Scientist: The target is TcaA, a teicoplanin resistance associated membrane protein from Staphylococcus aureus: MKNKLIEFFAGYSLANNAAFNQSDFDFVSSYIKKGSSFYDDVKKRVSKGSLMMISSPQIIDAEKHGDKITATVRLINENGKQVDKEYELEQGSQDRLQLIKTSEK

The starting antibody Fv is: VH: QVQLQESGPGLVAPSQSLSITCTVSGFSYTSLPANWVRQPPGKGLEWLGMIFPDGITYYNSALKSRLSISKDNSKSQVFLKMNSLHTDDTARYYCARVGEYIIFYWGQGTTVTVSS VL: DIVLTQSPASLSASVGETVTITCRASGNILGDLAWYQQKQGKSPQLLVYYGGKVADGVPSRFSGSGSGTQYSLKINSLQPDDFGSYYCQHFNYPYTFGGGTKLEIK

Modelled complex:
């Protein structure tokens, strides 16, 4: 479970930052569950250029509850500042992980 | 561990197409993009493009019109195709995947020579 | 697109010397930078990731530093095995490389 989360956040951070740098939500769309409020929020932020960058992600903590996973991720944001963010993920078909929610700690 | 092995044609004539297969093993491929890089003899590394797990592709803008990247998840394979080859396309071609950190895990590469 | 300017392009140094190779980004890459060593005929090998973290199995004489747009790779006490080419790479799409530094041991 932890190795899958580390790989997920490596892929997600690359895709997220590309989406903002290129103004193209398609970079990151597969990492976020379609239909979630987070999906719509990120799509809107990308279209408006409201940066939300994720660099050097480090998994600090993770808990699994059924098909839901909560992860605390330490990262460098768009202002170059280290922050901790909480992410909620869902494990879907074929063991695919997708984000459904995030909040700052 | 992630292992990557490139397989390509070796020698190809100008104006023809190049096809290279990358076989990936070692873990799940549902979250990580795959990348292609080349290196002409005696020269630097050039990023060619990538494919995300959902199949969406992005390419080096200078080469985009000649490149196609695809994959077959059931065989854990990623493919590079390059059309309209020139002798300047002679290079060692690498596949690479993002690993547990934001870094590339590199294959050994395969040399392609474009010559008459 | 972000351009990495790597310097010097080539460098000669003696065994036991300390050298520094630099990589300057045209925009802030937030520490998303790796350093690779490449021996002739081989694939690139990771030395440093996230701008300053040394990869497992890499000798302690290698170190990376930097933030924002300025990054360095330092090699203390050069050994004969250290000659080869060195590349930086950023991960703020597209994932381009610096031009390389060829290190020759005198």
């Amino acid at each position: 479970m932890k190795n899958k989360l580390i790989e997920f956040f490596a892929g997600y951070s690359l895709a997220n930052n590309a989406a903002f740098n290129q103004s193209d939500f398609d970079f990151v769309s597969s990492y976020i569950k379609k239909g979630s409020s987070f999906y719509d929020d990120v799509k809107k932020r990308v279209s408006k250029g409201s940066l939300m960058m994720i660099s050097s992600p480090q998994i600090i903590d993770a808990e699994k509850h059924g098909d839901k996973i909560t992860a605390t991720v330490r990262l460098i944001n768009e202002n170059g500042k280290q922050v901790d963010k909480e992410y909620e993920l869902e494990q879907g078909s074929q063991d695919r992980l997708q984000l459904i929610k995030t909040s700052e700690k | 561990q992630v292992q990557l092995q490139e397989s390509g044609p070796g020698l190809v004539a100008p104006s023809q197409s190049l096809s290279i297969t990358c076989t990936v093993s070692g873990f799940s491929y549902t979250s990580l993009p795959a990348n292609w890089v080349r290196q002409p003899p005696g020269k630097g590394l050039e990023w060619l493009g990538m494919i995300f797990p959902d199949g969406i592709t992005y390419y080096n803008s200078a080469l985009k019109s000649r490149l196609s990247i695809s994959k077959d998840n059931s065989k854990s394979q990623v493919f590079l195709k390059m059309n309209s080859l020139h002798t300047d396309d002679t290079a060692r071609y690498y596949c690479a995947r993002v690993g547990e950190y934001i870094i590339f895990y590199w294959g050994q590469g395969t040399t392609v020579t474009v010559s008459s | 697109d972000i351009v990495l300017t790597q310097s010097p392009a080539s460098l000669s140094a003696s065994v036991g010397e300390t050298v520094t190779i630099t990589c300057r980004a045209s925009g802030n890459i937030l520490g998303d930078l790796a350093w690779y060593q490449q021996k002739q005929g081989k694939s690139p090998q990771l030395l440093v990731y996230y701008g300053g973290k040394v990869a497992d199995g890499v000798p302690s004489r290698f170190s990376g530093s930097g933030s924002g747009t300025q990054y360095s790779l330092k090699i203390n006490s050069l050994q004969p095995d250290d000659f080869g080419s060195y590349y930086c790479q950023h991960f703020n799409y597209p994932y381009t490389f610096g031009g390389g530094t060829k290190l020759e041991i005198k």

Where does it sit?

Colleague: It covers a helical face of the target, including E7, L14, A18 and F27, while the light chain also reaches the target loop around S55. Numbering is sequential along each chain. All structures and binding outcomes here are computed, and none has been checked by experiment.

Scientist: What does heavy-chain S31L+D54Y with light-chain D32N do?

Colleague: Predicted binding is about the same, so the start remains the baseline. Heavy-chain L31 trades a backbone hydrogen bond to target Y31 for packing against K4 and E7, and heavy-chain Y54 reaches target R96 and L97. Light-chain N32 still hydrogen-bonds to target S55 but packs less. Gains and losses may cancel.

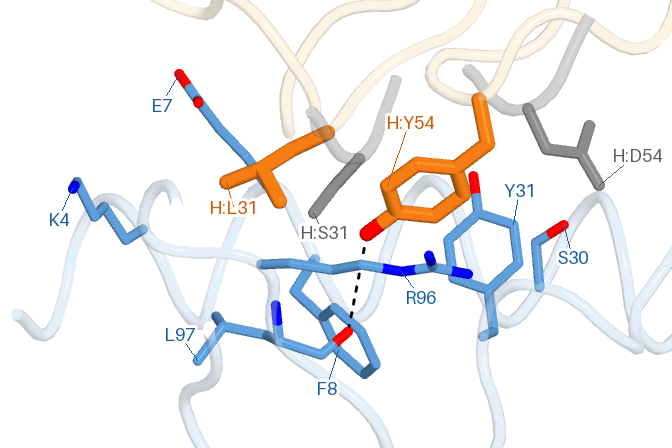
Heavy-chain D54Y+S31L, with old side chains gray, new ones orange and target residues, including K4, E7 and R96, blue. Dashes in these pictures mark polar contacts in a single prediction; the description keeps to bonds found in a majority of the models.

Scientist: And heavy-chain F27N+E100D with light-chain D32G?

Colleague: That mutant is predicted to bind worse. Heavy-chain N27 loses the ring that lay against target E7, and D100 in CDR-H3 puts its negative charge near that same glutamate, probably a repulsive pairing. Light-chain G32 also gives up the hydrogen bond to target S55.

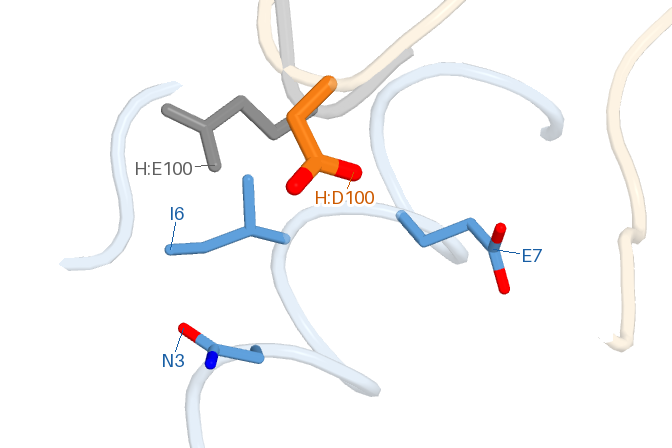
Heavy-chain E100D with target N3, I6 and E7.

Scientist: What about heavy-chain Y58V with light-chain L30A+G31W?

Colleague: It is predicted to weaken binding. Heavy-chain V58 still touches target F27 but cannot make tyrosine's hydrogen bonds to D24 and the F27 backbone. In CDR-L1, the short A30 loses packing against target M53 and S55, and W31 reaching target I76 and G80 apparently does not compensate.

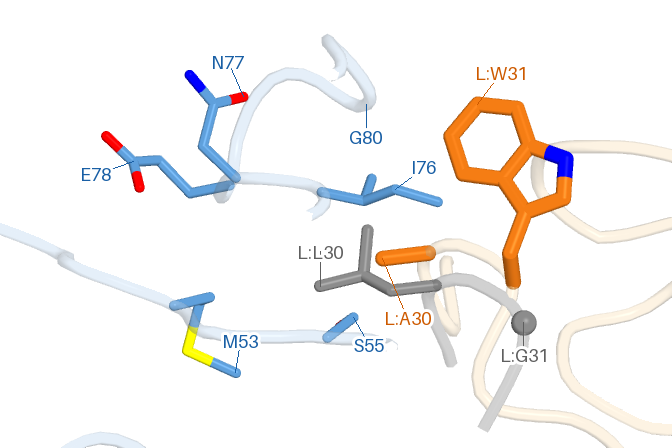
Light-chain L30A+G31W with target M53, S55, I76 and G80.

Scientist: How does heavy-chain S28W+E100D with light-chain N92G fare?

Colleague: It is predicted to bind worse. The shorter heavy-chain D100 only grazes target I6, where glutamate packed, and heavy-chain I102 loses target A10 and P57. Heavy-chain W28 and light-chain G92 turn marginal contacts into no steady contact.

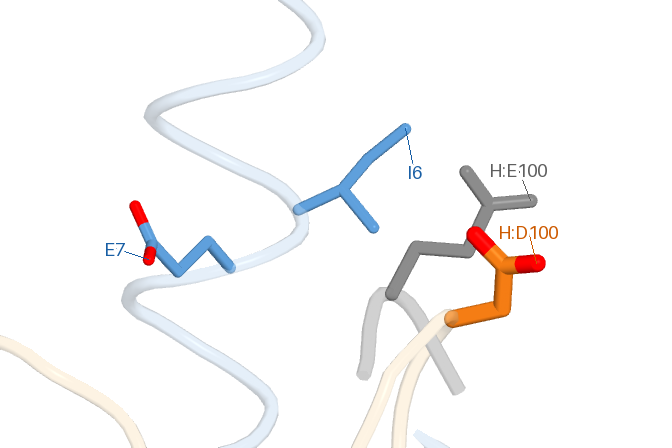
Heavy-chain E100D with target I6 and E7.

Scientist: And heavy-chain F52V+D54G with light-chain G51A?

Colleague: This mutant is predicted to bind better and becomes the baseline. In CDR-H2, G54 makes a backbone hydrogen bond to target S30, and neighbouring P53 settles against target Y31, perhaps because glycine lets the loop adjust. Heavy-chain V52 loses phenylalanine's packing against target A15, F27 and Y31, and light-chain A51 has no steady contact, so not every substitution necessarily helps.

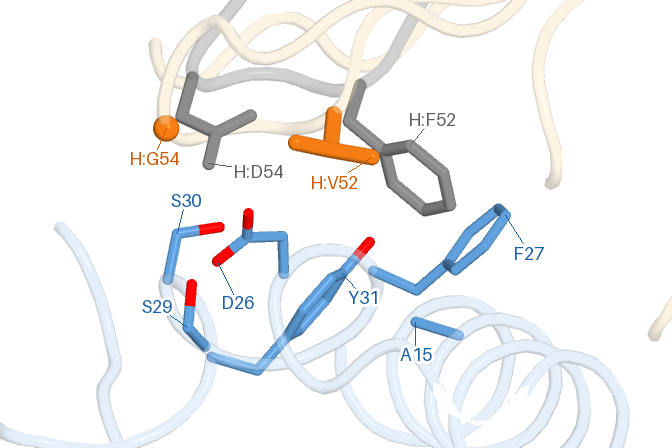
Heavy-chain F52V+D54G with target A15, F27, S30 and Y31.

Scientist: What comes of heavy-chain T30V+S31T+G99N with light-chain Y95V?

Colleague: They are predicted to weaken binding greatly. Light-chain V95, in CDR-L3, no longer reaches target L14, and heavy-chain Y58 shifts from target D24 to Q22. Heavy-chain T31 gains a backbone hydrogen bond to target Y31, while heavy-chain V30 and N99 have little or no contact. The contacts only partly explain so large a drop.

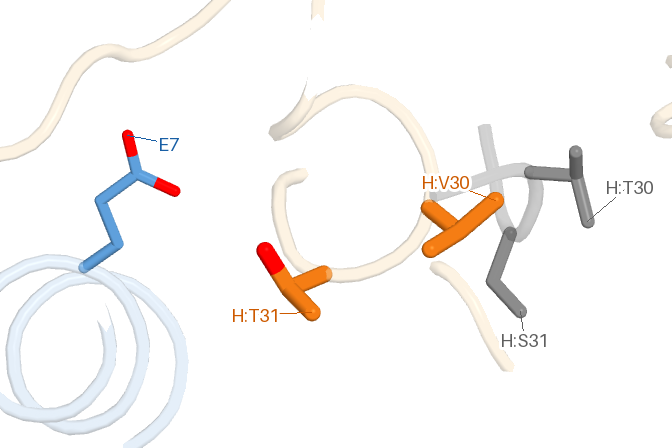
Heavy-chain S31T+T30V with target E7, the old binder laid onto the new pose.

Scientist: And heavy-chain P53R+Y58F+Y101D?

Colleague: That is predicted to bind far worse. Heavy-chain R53 adds hydrogen bonds to target S30 and L97 but brings positive charge near R96, which may repel it. Heavy-chain F58 loses tyrosine's hydrogen bonds, and heavy-chain G54 loses its bond to target S30. Heavy-chain position 101 only brushes target A10 either way.

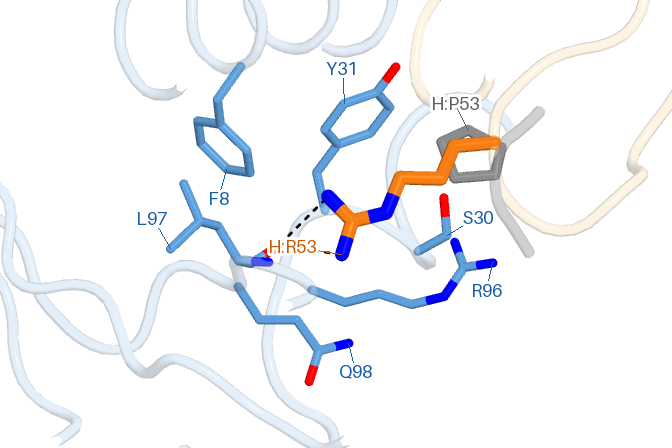
Heavy-chain P53R with target S30, Y31, R96 and L97.

Scientist: What about heavy-chain S28H+V98A with light-chain Y95F?

Colleague: The mutant is predicted to bind worse. Heavy-chain H28 gains packing against target K4, but heavy-chain A98 loses target A10, and light-chain F95 loses target L14. A ring alone may not suffice at light-chain position 95.

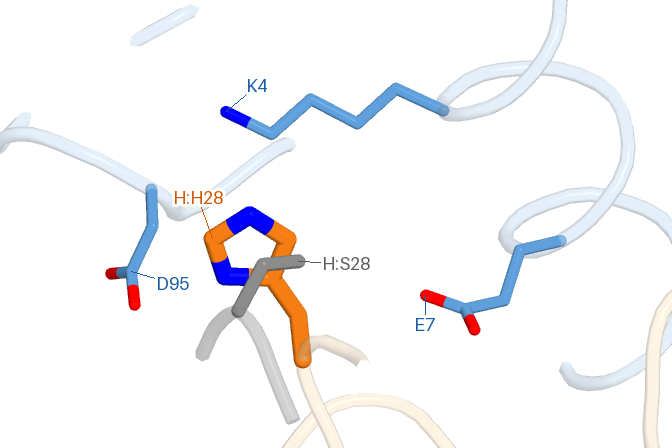
Heavy-chain S28H with target K4, E7 and D95, the old binder laid onto the new pose.

Scientist: How about heavy-chain V52F+I56P+Y58T?

Colleague: These are predicted to strengthen binding, giving a new baseline. All lie in CDR-H2. The restored F52 now rests against target L14, A15, A18 and F27, a hydrophobic patch well suited to a ring. Heavy-chain P56 adds target F27 to the existing D26 contact. This packing may outweigh the hydrogen bonds lost at heavy-chain positions 54 and 58.

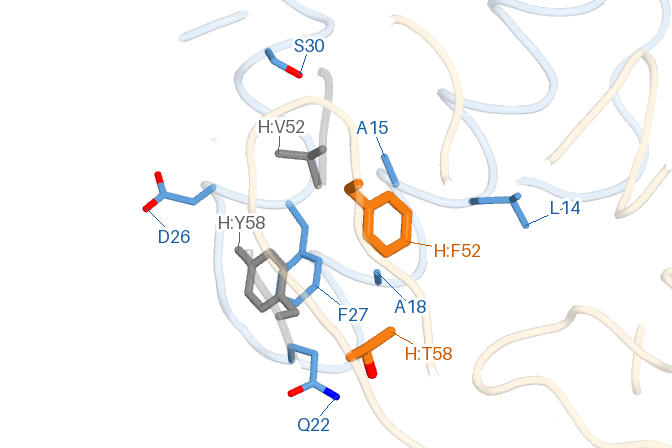
Heavy-chain V52F+Y58T with target L14, A15, A18 and F27.

Scientist: And heavy-chain P53L+G99N+Y101E with light-chain Y93K?

Colleague: It is predicted to bind much worse, and the pose shifts. Light-chain K93 loses tyrosine's packing against target A18, N21 and Q22, plus the Q22 hydrogen bond. Heavy-chain N99 has no steady contact. Heavy-chain L53 adds target S30, and heavy-chain E101 moves from target I6 to hydrogen-bond with S13 and S56, but these gains may just reflect a poorer pose.

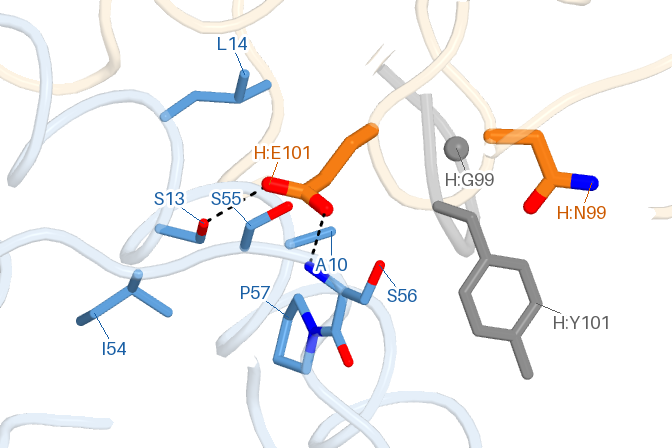
Heavy-chain Y101E+G99N with target A10, S13, L14, S56 and P57.

Scientist: What does heavy-chain Y29L+L32Y+E100L with light-chain L30Y do?

Colleague: It is predicted to bind better and is carried forward as the baseline. Heavy-chain L100 removes a negative charge beside target E7 and lies against N3, I6 and E7. Heavy-chain Y32 adds a hydrogen bond to that glutamate, and heavy-chain R97 now forms a salt bridge with it, so repulsion plausibly gives way to attraction. Light-chain Y30 keeps target I76 and trades S55 for G80, while heavy-chain position 29 stays out of contact. No substitution can be credited alone.

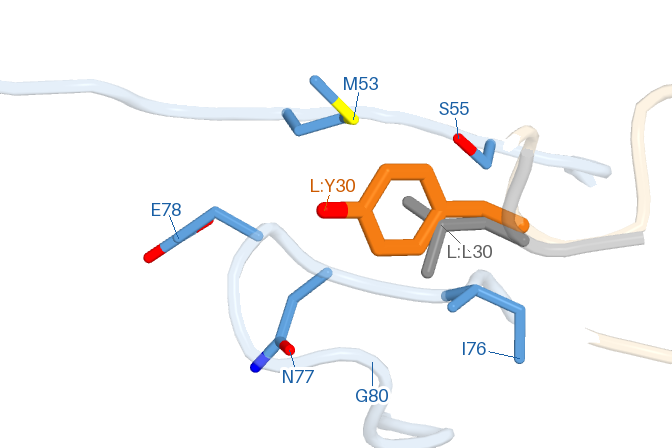
Light-chain L30Y with target S55, I76 and G80.

Scientist: And heavy-chain R97Y with light-chain Y50I+K53R+Y95N?

Colleague: Together they are predicted to weaken binding. Heavy-chain Y97 cannot form the salt bridge to target E7. In CDR-L2, I50 keeps target S56 but loses P57 and Q58, while light-chain position 53 still only skims target Q58. Light-chain N95 lets go of target L14.

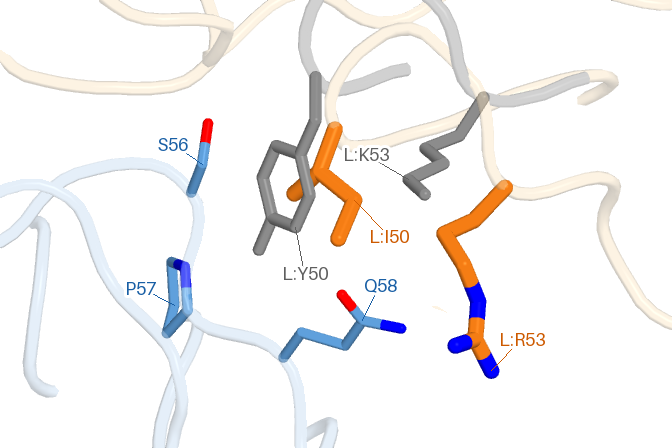
Light-chain Y50I+K53R with target S56, P57 and Q58.

Scientist: What about heavy-chain F52W with light-chain Y30I+Y93L+Y95Q?

Colleague: This mutant is predicted to bind far worse. Heavy-chain W52 covers the same patch as phenylalanine, so the cost may lie in the light chain. There, L93 retains only target A18, Q95 loses target L14, and I30 exchanges target G80 for S55.

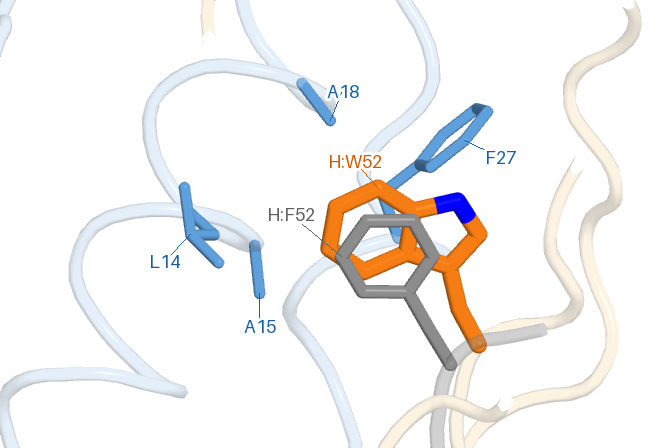
Heavy-chain F52W with target L14, A15, A18 and F27.

Scientist: How does heavy-chain R97K+L100Y with light-chain Y30S+Y93Q fare?

Colleague: It is predicted to weaken binding. Heavy-chain K97 preserves the salt bridge, and heavy-chain Y100 keeps its packing while adding a hydrogen bond to target N3. The likelier causes are light-chain S30, which loses packing against target I76 and G80, and light-chain Q93, which loses target N21 and Q22.

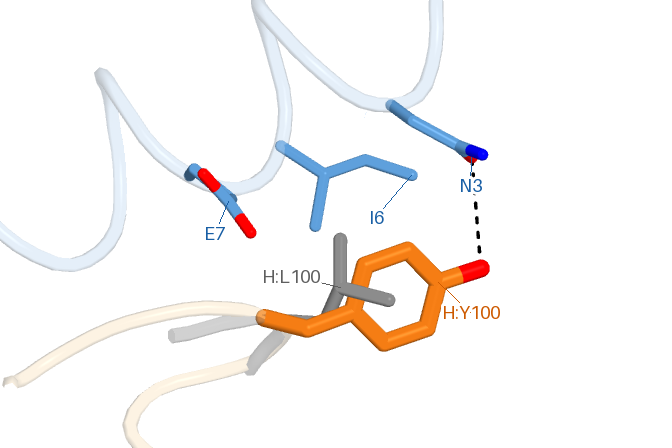
Heavy-chain L100Y with target N3, I6 and E7.

Scientist: And heavy-chain P56F+V98S+G99A with light-chain Y93T?

Colleague: It is predicted to bind far worse. Its placement on the target is too uncertain for new contacts to explain why. In the baseline, heavy-chain P56 touches target D26 and F27, heavy-chain V98 touches target L14, and light-chain Y93 covers target A18, N21 and Q22, so several supports may fail together.

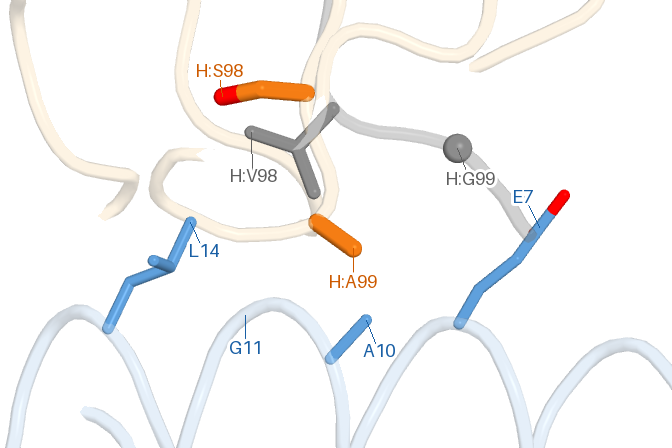
Heavy-chain G99A+V98S with target E7, A10, G11 and L14, the mutant laid onto the baseline's pose.

Scientist: Which design is best overall?

Colleague: The one with heavy-chain Y29L+L32Y+D54G+I56P+Y58T+E100L and light-chain L30Y+G51A. It is predicted to bind far better than the start, with a confidently modelled interface: VH: QVQLQESGPGLVAPSQSLSITCTVSGFSLTSYPANWVRQPPGKGLEWLGMIFPGGPTTYNSALKSRLSISKDNSKSQVFLKMNSLHTDDTARYYCARVGLYIIFYWGQGTTVTVSS VL: DIVLTQSPASLSASVGETVTITCRASGNIYGDLAWYQQKQGKSPQLLVYYAGKVADGVPSRFSGSGSGTQYSLKINSLQPDDFGSYYCQHFNYPYTFGGGTKLEIK

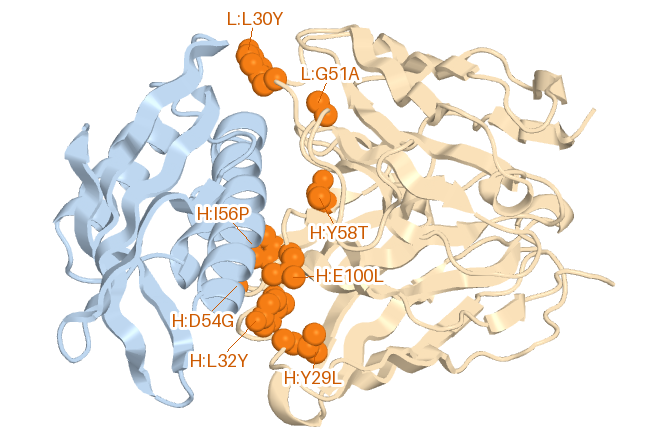
The whole final complex, with the target pale blue, the binder pale orange and side chains that differ from the start as orange spheres.

Scientist: So what does this target want from a binder?

Colleague: The predictions favor hydrophobic cover around target L14, supplied by heavy-chain F52, V98 and I102 and light-chain F91 and Y95, with heavy-chain P53 and P56 against target Y31 and F27. Around target E7, they favor a positive charge at heavy-chain 97, a hydrogen-bonding tyrosine at heavy-chain 32 and an uncharged packing residue at heavy-chain 100. In the light chain, tyrosines suit the mixed polar and nonpolar surfaces: Y93 by target Q22, Y50 by target P57 and Y30 by target I76. Light-chain D32 supplies hydrogen bonds to target S55 and S56.

They disfavor acidic side chains at heavy-chain 100 or 101, positive charge near target R96, and replacing heavy-chain V98 or G99 or light-chain Y93 or Y95. Because every mutant combines substitutions, each of these preferences remains an inference.